# Designing a minibinder against an acyl-CoA N-acyltransferase

The target, an acyl-CoA N-acyltransferase or one domain of it: MEVRTERCFIRPFKERDIDDFMVYRNDMDWMKYQGFKGLSKEEYRKELLPDHSLQDGRQLAIVSNKTDAVIGDIFLKQEEDSVFWIGYTIHPSSARQGYAYEAVLGVIEALKSKGATCVKAGVESENAASIQLLKKLDFHYIGFEEDEEVFMLSL

The starting binder, 67 residues long: RKSVKSPEDIAALRAWFRENIGKFDDENDVILAGGRSVLGPRASFSPDLYRELRAIARQVKRELAAQ

Folding the sequences together gives this model.
Amino acid sequence: MEVRTERCFIRPFKERDIDDFMVYRNDMDWMKYQGFKGLSKEEYRKELLPDHSLQDGRQLAIVSNKTDAVIGDIFLKQEEDSVFWIGYTIHPSSARQGYAYEAVLGVIEALKSKGATCVKAGVESENAASIQLLKKLDFHYIGFEEDEEVFMLSL
Amino acid sequence: RKSVKSPEDIAALRAWFRENIGKFDDENDVILAGGRSVLGPRASFSPDLYRELRAIARQVKRELAAQ
């Protein structure tokens, strides 16, 4: 899957992306409320580079159009034919510049054009920034599941 | 990709967390140690595997706190 927005290119990870990804994914203060962190380079390579199906779940790089640098990542998993889970992380150097909103919205629009009817996101209860972003994207809270607050957007 | 959901893996993870969760200060450290110790080279740490391990670890922690 490849998605272009005004400032971003969302695409599969390449080998050259992994070191930049690790800088923020292994920043334990920055990743306080998120999982999939603190792994070795080889462990990240084993997950990020293979061409995983959306049914298995897949990480995508958010790349700046201007710098060609990785500025974050999106997790995408197909639960059913038309239902998807989404997660995101933005590099701290790119935080608070609307990149998460832009990238997540771009992916949601691409999913809608392919027949998706529902997108879900799970968030730690204490992650107020992520909850506010989901609300700005018009997600609605639907319950607590597997120790996360679950939000949903109907398309 | 391998799920942690086999009954044998779940039982082994629960046993490992019961014995070891109190040895760690950080939840992430216990999740990774449990996955590496029980699953070994079969551990392909994805966001899904991480979430499954975390759910198991948290359930065990709640059970221990209730005793």

The binder's second helix lies along a target loop that includes Lys37, Gly38 and Leu39. Its third helix runs from the target's Phe36 and Phe75 to an acidic patch formed by Glu124, Glu146, Asp147 and Glu148, and the binder loop joining these helices passes the target's Glu47.

All structures and outcomes here are computational predictions, not assay results. Each trial alters the best design so far, called the parent, and is compared with it.

## Trial 1: P47Q

The binder's Pro47, at the start of the third helix, packs against the target's Phe36 and Phe75. Replacing it with glutamine is predicted to strengthen binding, and P47Q is kept. Gln47 retains the aromatic contacts and adds hydrogen bonds to the target's Arg25 and Gln59. The gain probably comes from its amide, which can engage polar neighbours as a proline ring cannot.

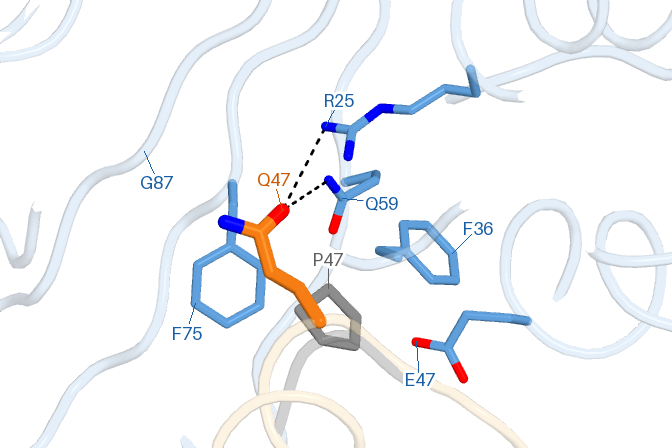
P47Q near the target's Arg25, Phe36, Gln59 and Phe75, with the old side chain gray, the new one orange and target residues blue. Only one of the repeated predictions is pictured each time, with dashes for its possible hydrogen bonds; the discussion ignores those that don't recur across predictions.

## Trial 2: S46G

Ser46, in the binder loop just before the third helix, rests against the target's Glu47. With glycine here, computed binding goes down sharply, and the parent stands. The variant has no reliably predicted pose, so its contacts cannot be interpreted. Added backbone flexibility may be costly in this parent, but that is conjecture.

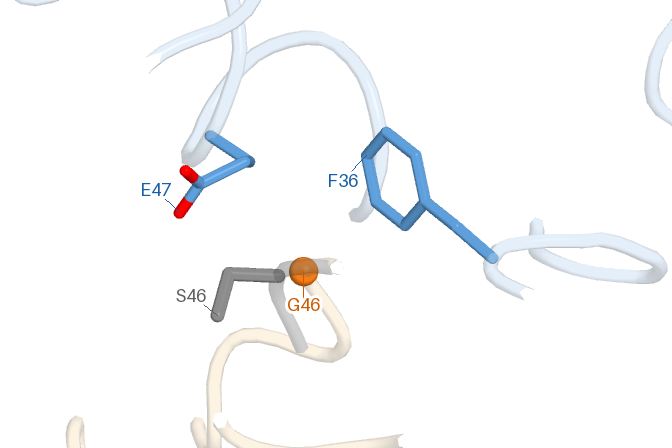
S46G beside the target's Phe36 and Glu47, with the variant superimposed on the parent's pose.

## Trial 3: S46A

The same binder serine, next to the target's Glu47, now becomes alanine. This replacement is predicted to weaken binding and is dropped. Ala46 only grazes the target's Phe36 and Glu47. Serine often caps the start of a helix with its hydroxyl, so this parent may miss that support.

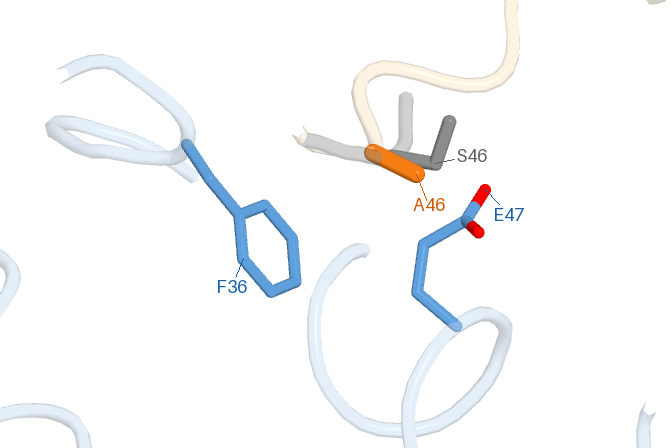
S46A with the target's Phe36 and Glu47.

## Trial 4: G34A

Gly34 lies in the binder's second helix and has no lasting contact with the target. The alanine variant is expected to be a stronger binder and becomes the parent. Ala34 also stays clear of the target, but the binder's Asn28 gains a hydrogen bond to the backbone of target Lys37. Alanine favors helices far more than glycine does, so it may steady the helix that presents Asn28.

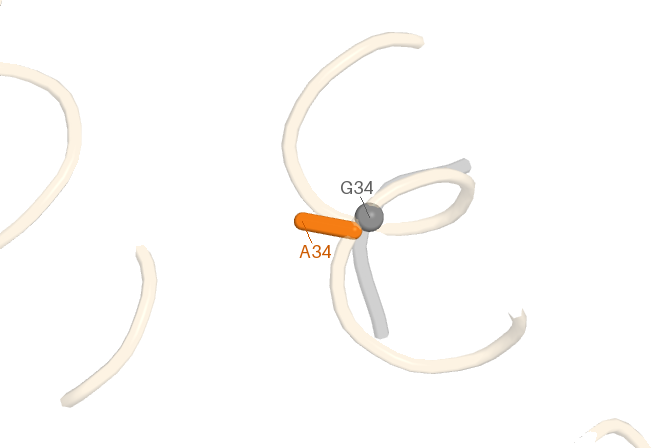
G34A, with no target residue near enough to draw.

## Trial 5: D26S

The binder's Asp26, in a loop before the second helix, makes no persistent target contact. Serine leaves predicted binding essentially unchanged, so the parent is retained. Ser26 does not engage the target either, and the charge here appears to matter little.

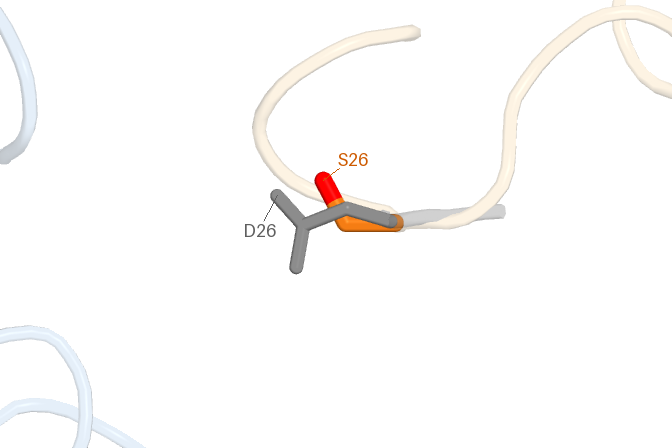
D26S, with no target residue within drawing range.

## Trial 6: R51N

In the binder's third helix, Arg51 packs against the target's Trp85, Glu146 and Glu148 and forms salt bridges with those glutamates. Asparagine is predicted to destabilize the complex, and the arginine stays. Asn51 holds no steady contact, and the bond from binder Asn28 to target Lys37 also disappears. A short, neutral side chain probably lacks both the reach and the charge for this acidic patch.

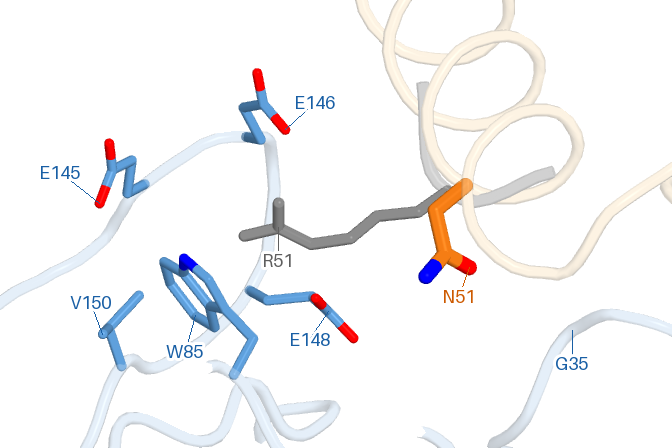
R51N with the target's Trp85, Glu145, Glu146 and Glu148.

## Trial 7: F45I

Phe45, in the binder's connecting loop, packs against the target's Leu39. Computed binding goes down with isoleucine, which is not adopted. Ile45 merely brushes the target's Phe36, Leu39 and Glu47, and the binder's Arg51 loses contact with target Trp85. Although hydrophobic, the smaller branched side chain seems a poor substitute for a broad ring.

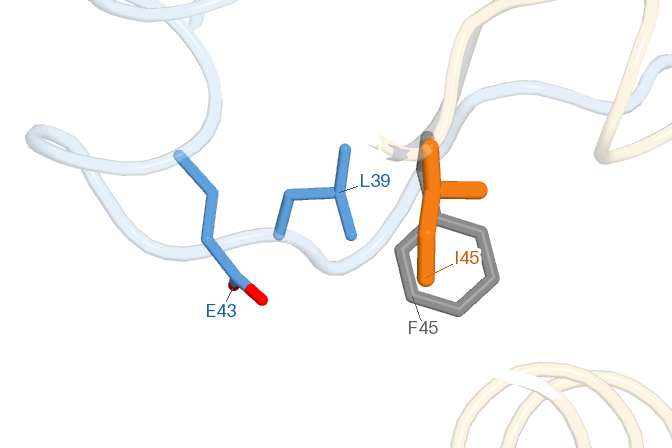
F45I near the target's Leu39 and Glu43.

## Trial 8: S46I

Isoleucine is tried in place of the binder's Ser46, which lies against the target's Glu47. The variant is expected to be a weaker binder and is set aside. Ile46 packs against the target's Glu47 and Gly57, but the binder's Gln47 loses its hydrogen bonds to target Arg25 and Gln59 and its contact with Phe36. The added bulk apparently gains packing by displacing a more useful neighbour.

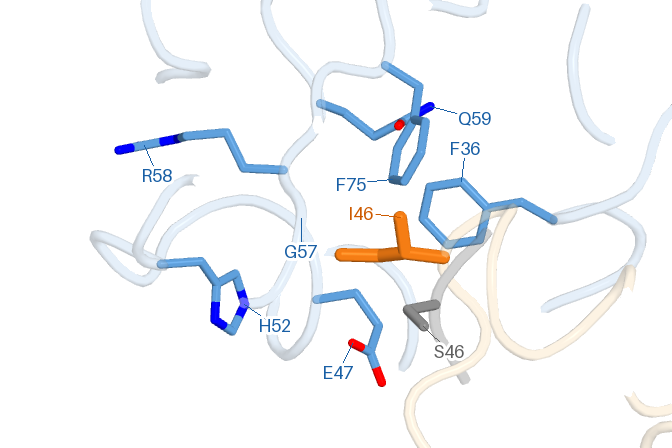
S46I among the target's Phe36, Glu47, Gly57 and Gln59.

## Trial 9: F45P

The binder's Phe45, the partner of target Leu39, is changed to proline. This is predicted to diminish binding greatly, and the parent is unchanged. Pro45 still touches Leu39, but contacts fall away elsewhere: binder Asn28 with target Lys37, binder Arg51 with target Trp85, and the packing of binder Arg54 on target Glu148. Besides removing the aromatic ring, proline restricts the backbone and may shift the helices on either side.

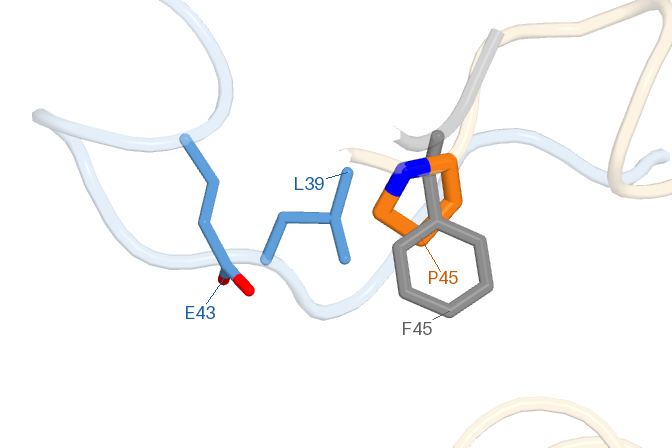
F45P near the target's Leu39 and Glu43.

## Trial 10: Y50N and R58W

These replacements are both in the binder's third helix. Tyr50 packs against the target's Gly35 and Phe36, while Arg58 forms a salt bridge with target Glu124 and touches Asp147. Together the changes are predicted to weaken binding severely, and neither is kept. The binder adopts a different pose, with Asn50 out of steady contact and Trp58 against the target's Lys46, Glu47 and His52, away from the acidic patch. Losing the tyrosine, losing the charge or adding the bulky indole could each be responsible.

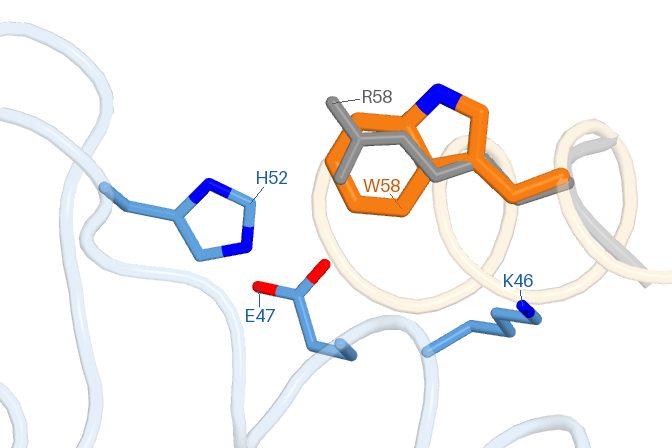
R58W with the target's Lys46, Glu47 and His52, with the old binder superimposed on the new pose.

## Trial 11: S46A

Alanine again replaces the binder's Ser46 beside target Glu47, this time in a parent carrying Ala34. Computed binding goes down steeply, and serine remains. Ala46 packs against Glu47, but the binder's Gln47 loses the target's Arg25 and Phe36, and the binder's Glu52 approaches the like-charged target Glu146. The penalty exceeds that of trial 3, suggesting that the effect of this position depends on the rest of the binder.

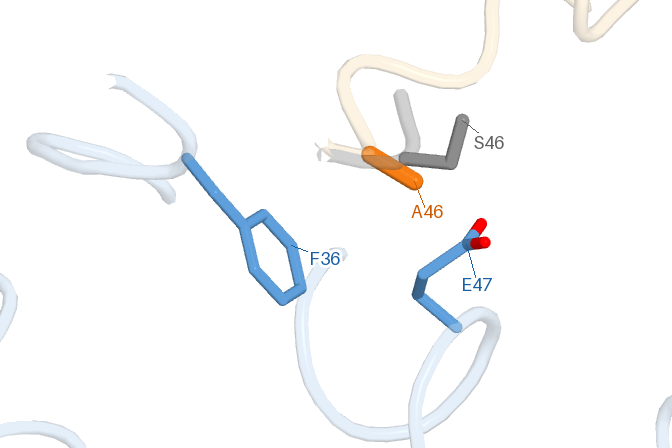
S46A with the target's Phe36 and Glu47.

## Trial 12: F45L

Leucine takes the place of the binder's Phe45 against target Leu39. The replacement is predicted to destabilize the complex and is discarded. Leu45 keeps that contact and nothing else changes, so the contacts do not explain the loss. With isoleucine and proline also faring worse, the size or flatness of phenylalanine probably matters.

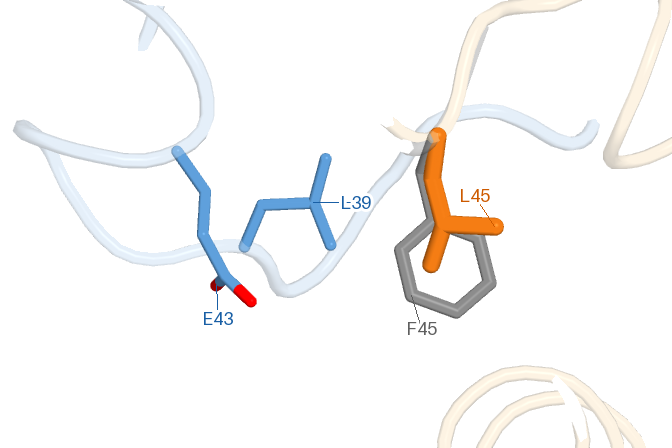
F45L near the target's Leu39 and Glu43.

## Trial 13: Q47P

The binder's Gln47 hydrogen-bonds to the target's Arg25 and Gln59 and packs against Phe36 and Phe75. Restoring proline is predicted to diminish binding, so glutamine stays. Pro47 touches the target's Phe36, Gln59 and Phe75 but forms no hydrogen bonds. This mirrors trial 1 and supports the inference that the amide adds something packing alone does not.

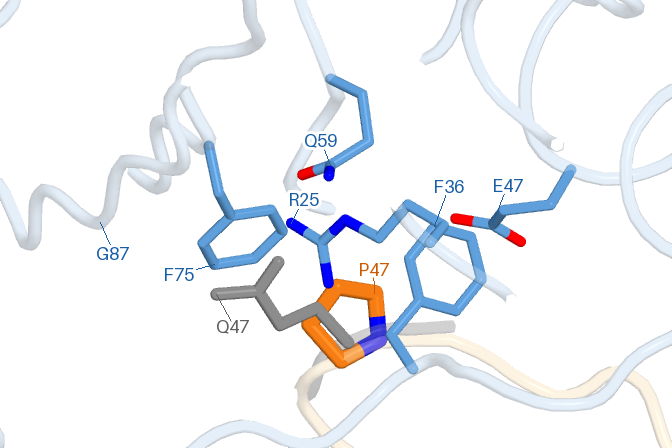
Q47P with the target's Arg25, Phe36, Gln59 and Phe75.

## Trial 14: L49A

Leu49, in the binder's third helix, has no sustained contact with the target. Alanine is predicted to boost binding, and L49A is carried forward. Ala49 makes no steady contact either, yet the interface rearranges. The binder's Arg1 takes over from Arg51 in packing on target Trp85 and forming a salt bridge with Glu148. The backbone of binder Phe45 gains a hydrogen bond to target Glu47, while binder Asn28 loses its bond to target Lys37. The smaller side chain may let the binder settle differently, but these exchanges offer no clear cause.

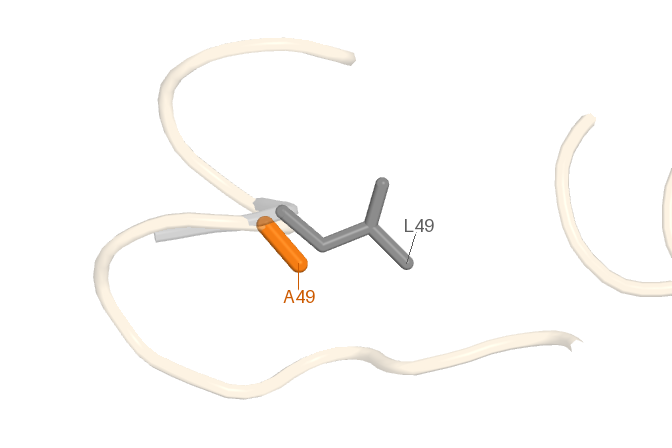
L49A, with no target residue close enough to show.

## Trial 15: N28H and S46G

The binder's Asn28, in the second helix, packs against the target's Met28 and Lys37. Binder Ser46 now only skims the target's Phe36 and Glu47. Changing them to histidine and glycine is predicted to strengthen binding, and both pass into the parent.

His28 keeps the packing and restores the hydrogen bond to the backbone of target Lys37. Gly46 remains marginal to the interface, and the backbone bond from binder Phe45 to target Glu47 is lost. Glycine fared very poorly in trial 2, so histidine may be compensating, or the intervening replacements may have made serine dispensable. Neither change was tried alone in this parent, so neither can take the credit.

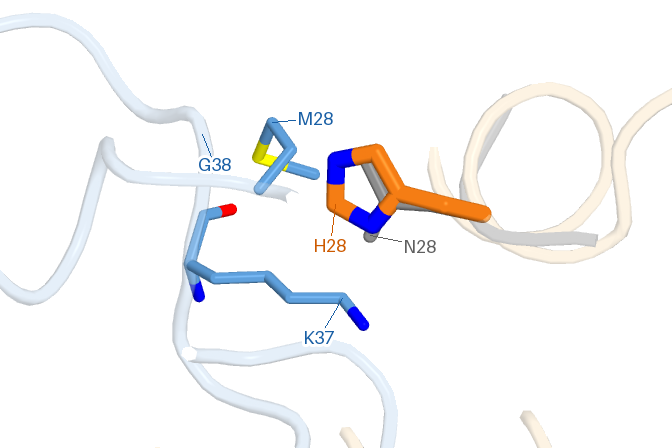
N28H with the target's Met28, Lys37 and Gly38.

## Trial 16: D48L

Asp48, early in the binder's third helix, packs against the target's Lys77 and forms a salt bridge with it. With leucine, computed binding is about the same, and the parent is kept. Leu48 packs against the target's Phe75 and Lys77, while binder Gln47 loses target Arg25 and Phe36. New hydrophobic contact may roughly offset the lost interactions.

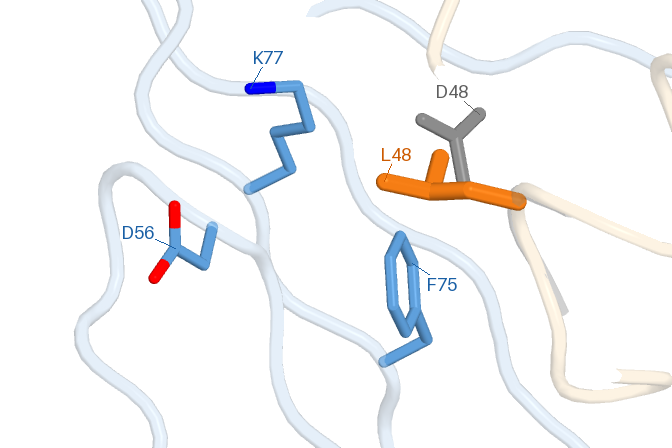
D48L with the target's Asp56, Phe75 and Lys77.

## Trial 17: R51K

The binder's Arg51 now forms a salt bridge with target Glu146 and packs against Glu148. The lysine variant is expected to be a weaker binder and is not retained. Lys51 pairs with Glu148, leaving Glu146 to the binder's Arg1, and the backbone of binder Ala43 loses a hydrogen bond to target Lys46. Since both lysine and asparagine fall short, arginine's reach and broad guanidinium group seem to matter beyond charge alone.

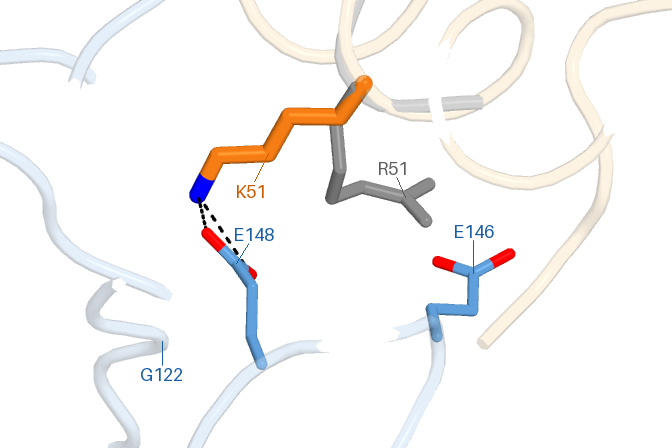
R51K with the target's Gly122, Glu146 and Glu148.

## Trial 18: L32P

Leu32, within the binder's second helix, packs against the target's Leu39. Proline is predicted to destabilize the complex greatly and is rejected. Pro32 has no stable target contact, and new contacts made by binder Phe45 and Tyr50 do not compensate. Proline probably both removes hydrophobic cover from target Leu39 and distorts the helix, since it lacks a backbone NH.

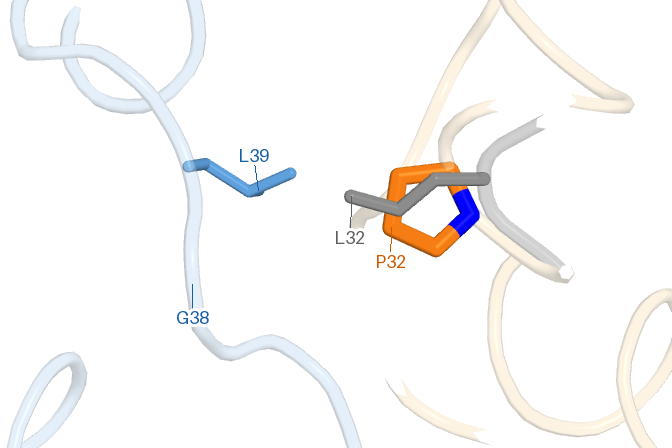
L32P with the target's Gly38 and Leu39.

## The final design

The best design is that of trial 15, carrying N28H, G34A, S46G, P47Q and L49A: RKSVKSPEDIAALRAWFRENIGKFDDEHDVILAAGRSVLGPRASFGQDAYRELRAIARQVKRELAAQ

Its interface is modelled with confidence, and it is expected to be a much stronger binder than the starting design.

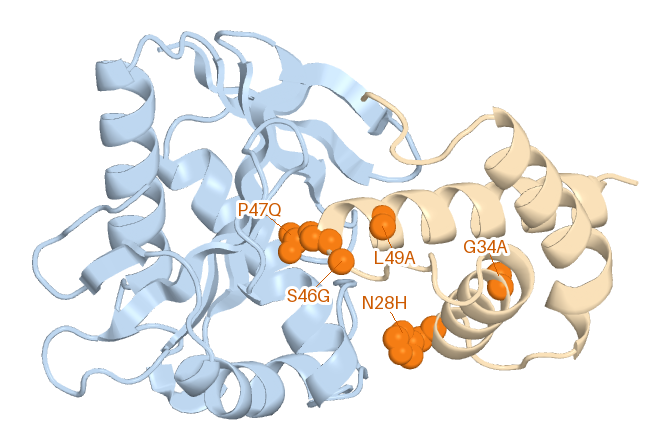
The final complex, with the target pale blue, the binder pale orange and side chains that differ from the start as orange spheres.

## What this target wants from a binder

The predictions favor hydrophobic cover for the target's Leu39, supplied by binder Leu32 and Phe45, with phenylalanine preferred to the smaller side chains tried. At binder position 47 they favor glutamine, which packs against the target's Phe36 and Phe75 while hydrogen-bonding to Arg25 and Gln59. Position 48 accepts either aspartate or leucine beside target Lys77.

The target's acidic patch is met by the binder's Arg1, Arg51, Arg54, Arg58 and Arg62. Only Arg51 is tested alone, and there arginine is favored even over lysine. Binder Tyr50, against target Gly35, and Arg58 are best left in place, although the evidence concerns only their joint replacement.

Away from the interface, the predictions favor alanine at binder helix positions 34 and 49. Histidine at 28, which bonds to the backbone of target Lys37, and glycine at 46 are supported only as a pair in this background. The replacements to avoid are proline at binder positions 32 and 45, a return to proline at 47, and alanine or isoleucine at 46.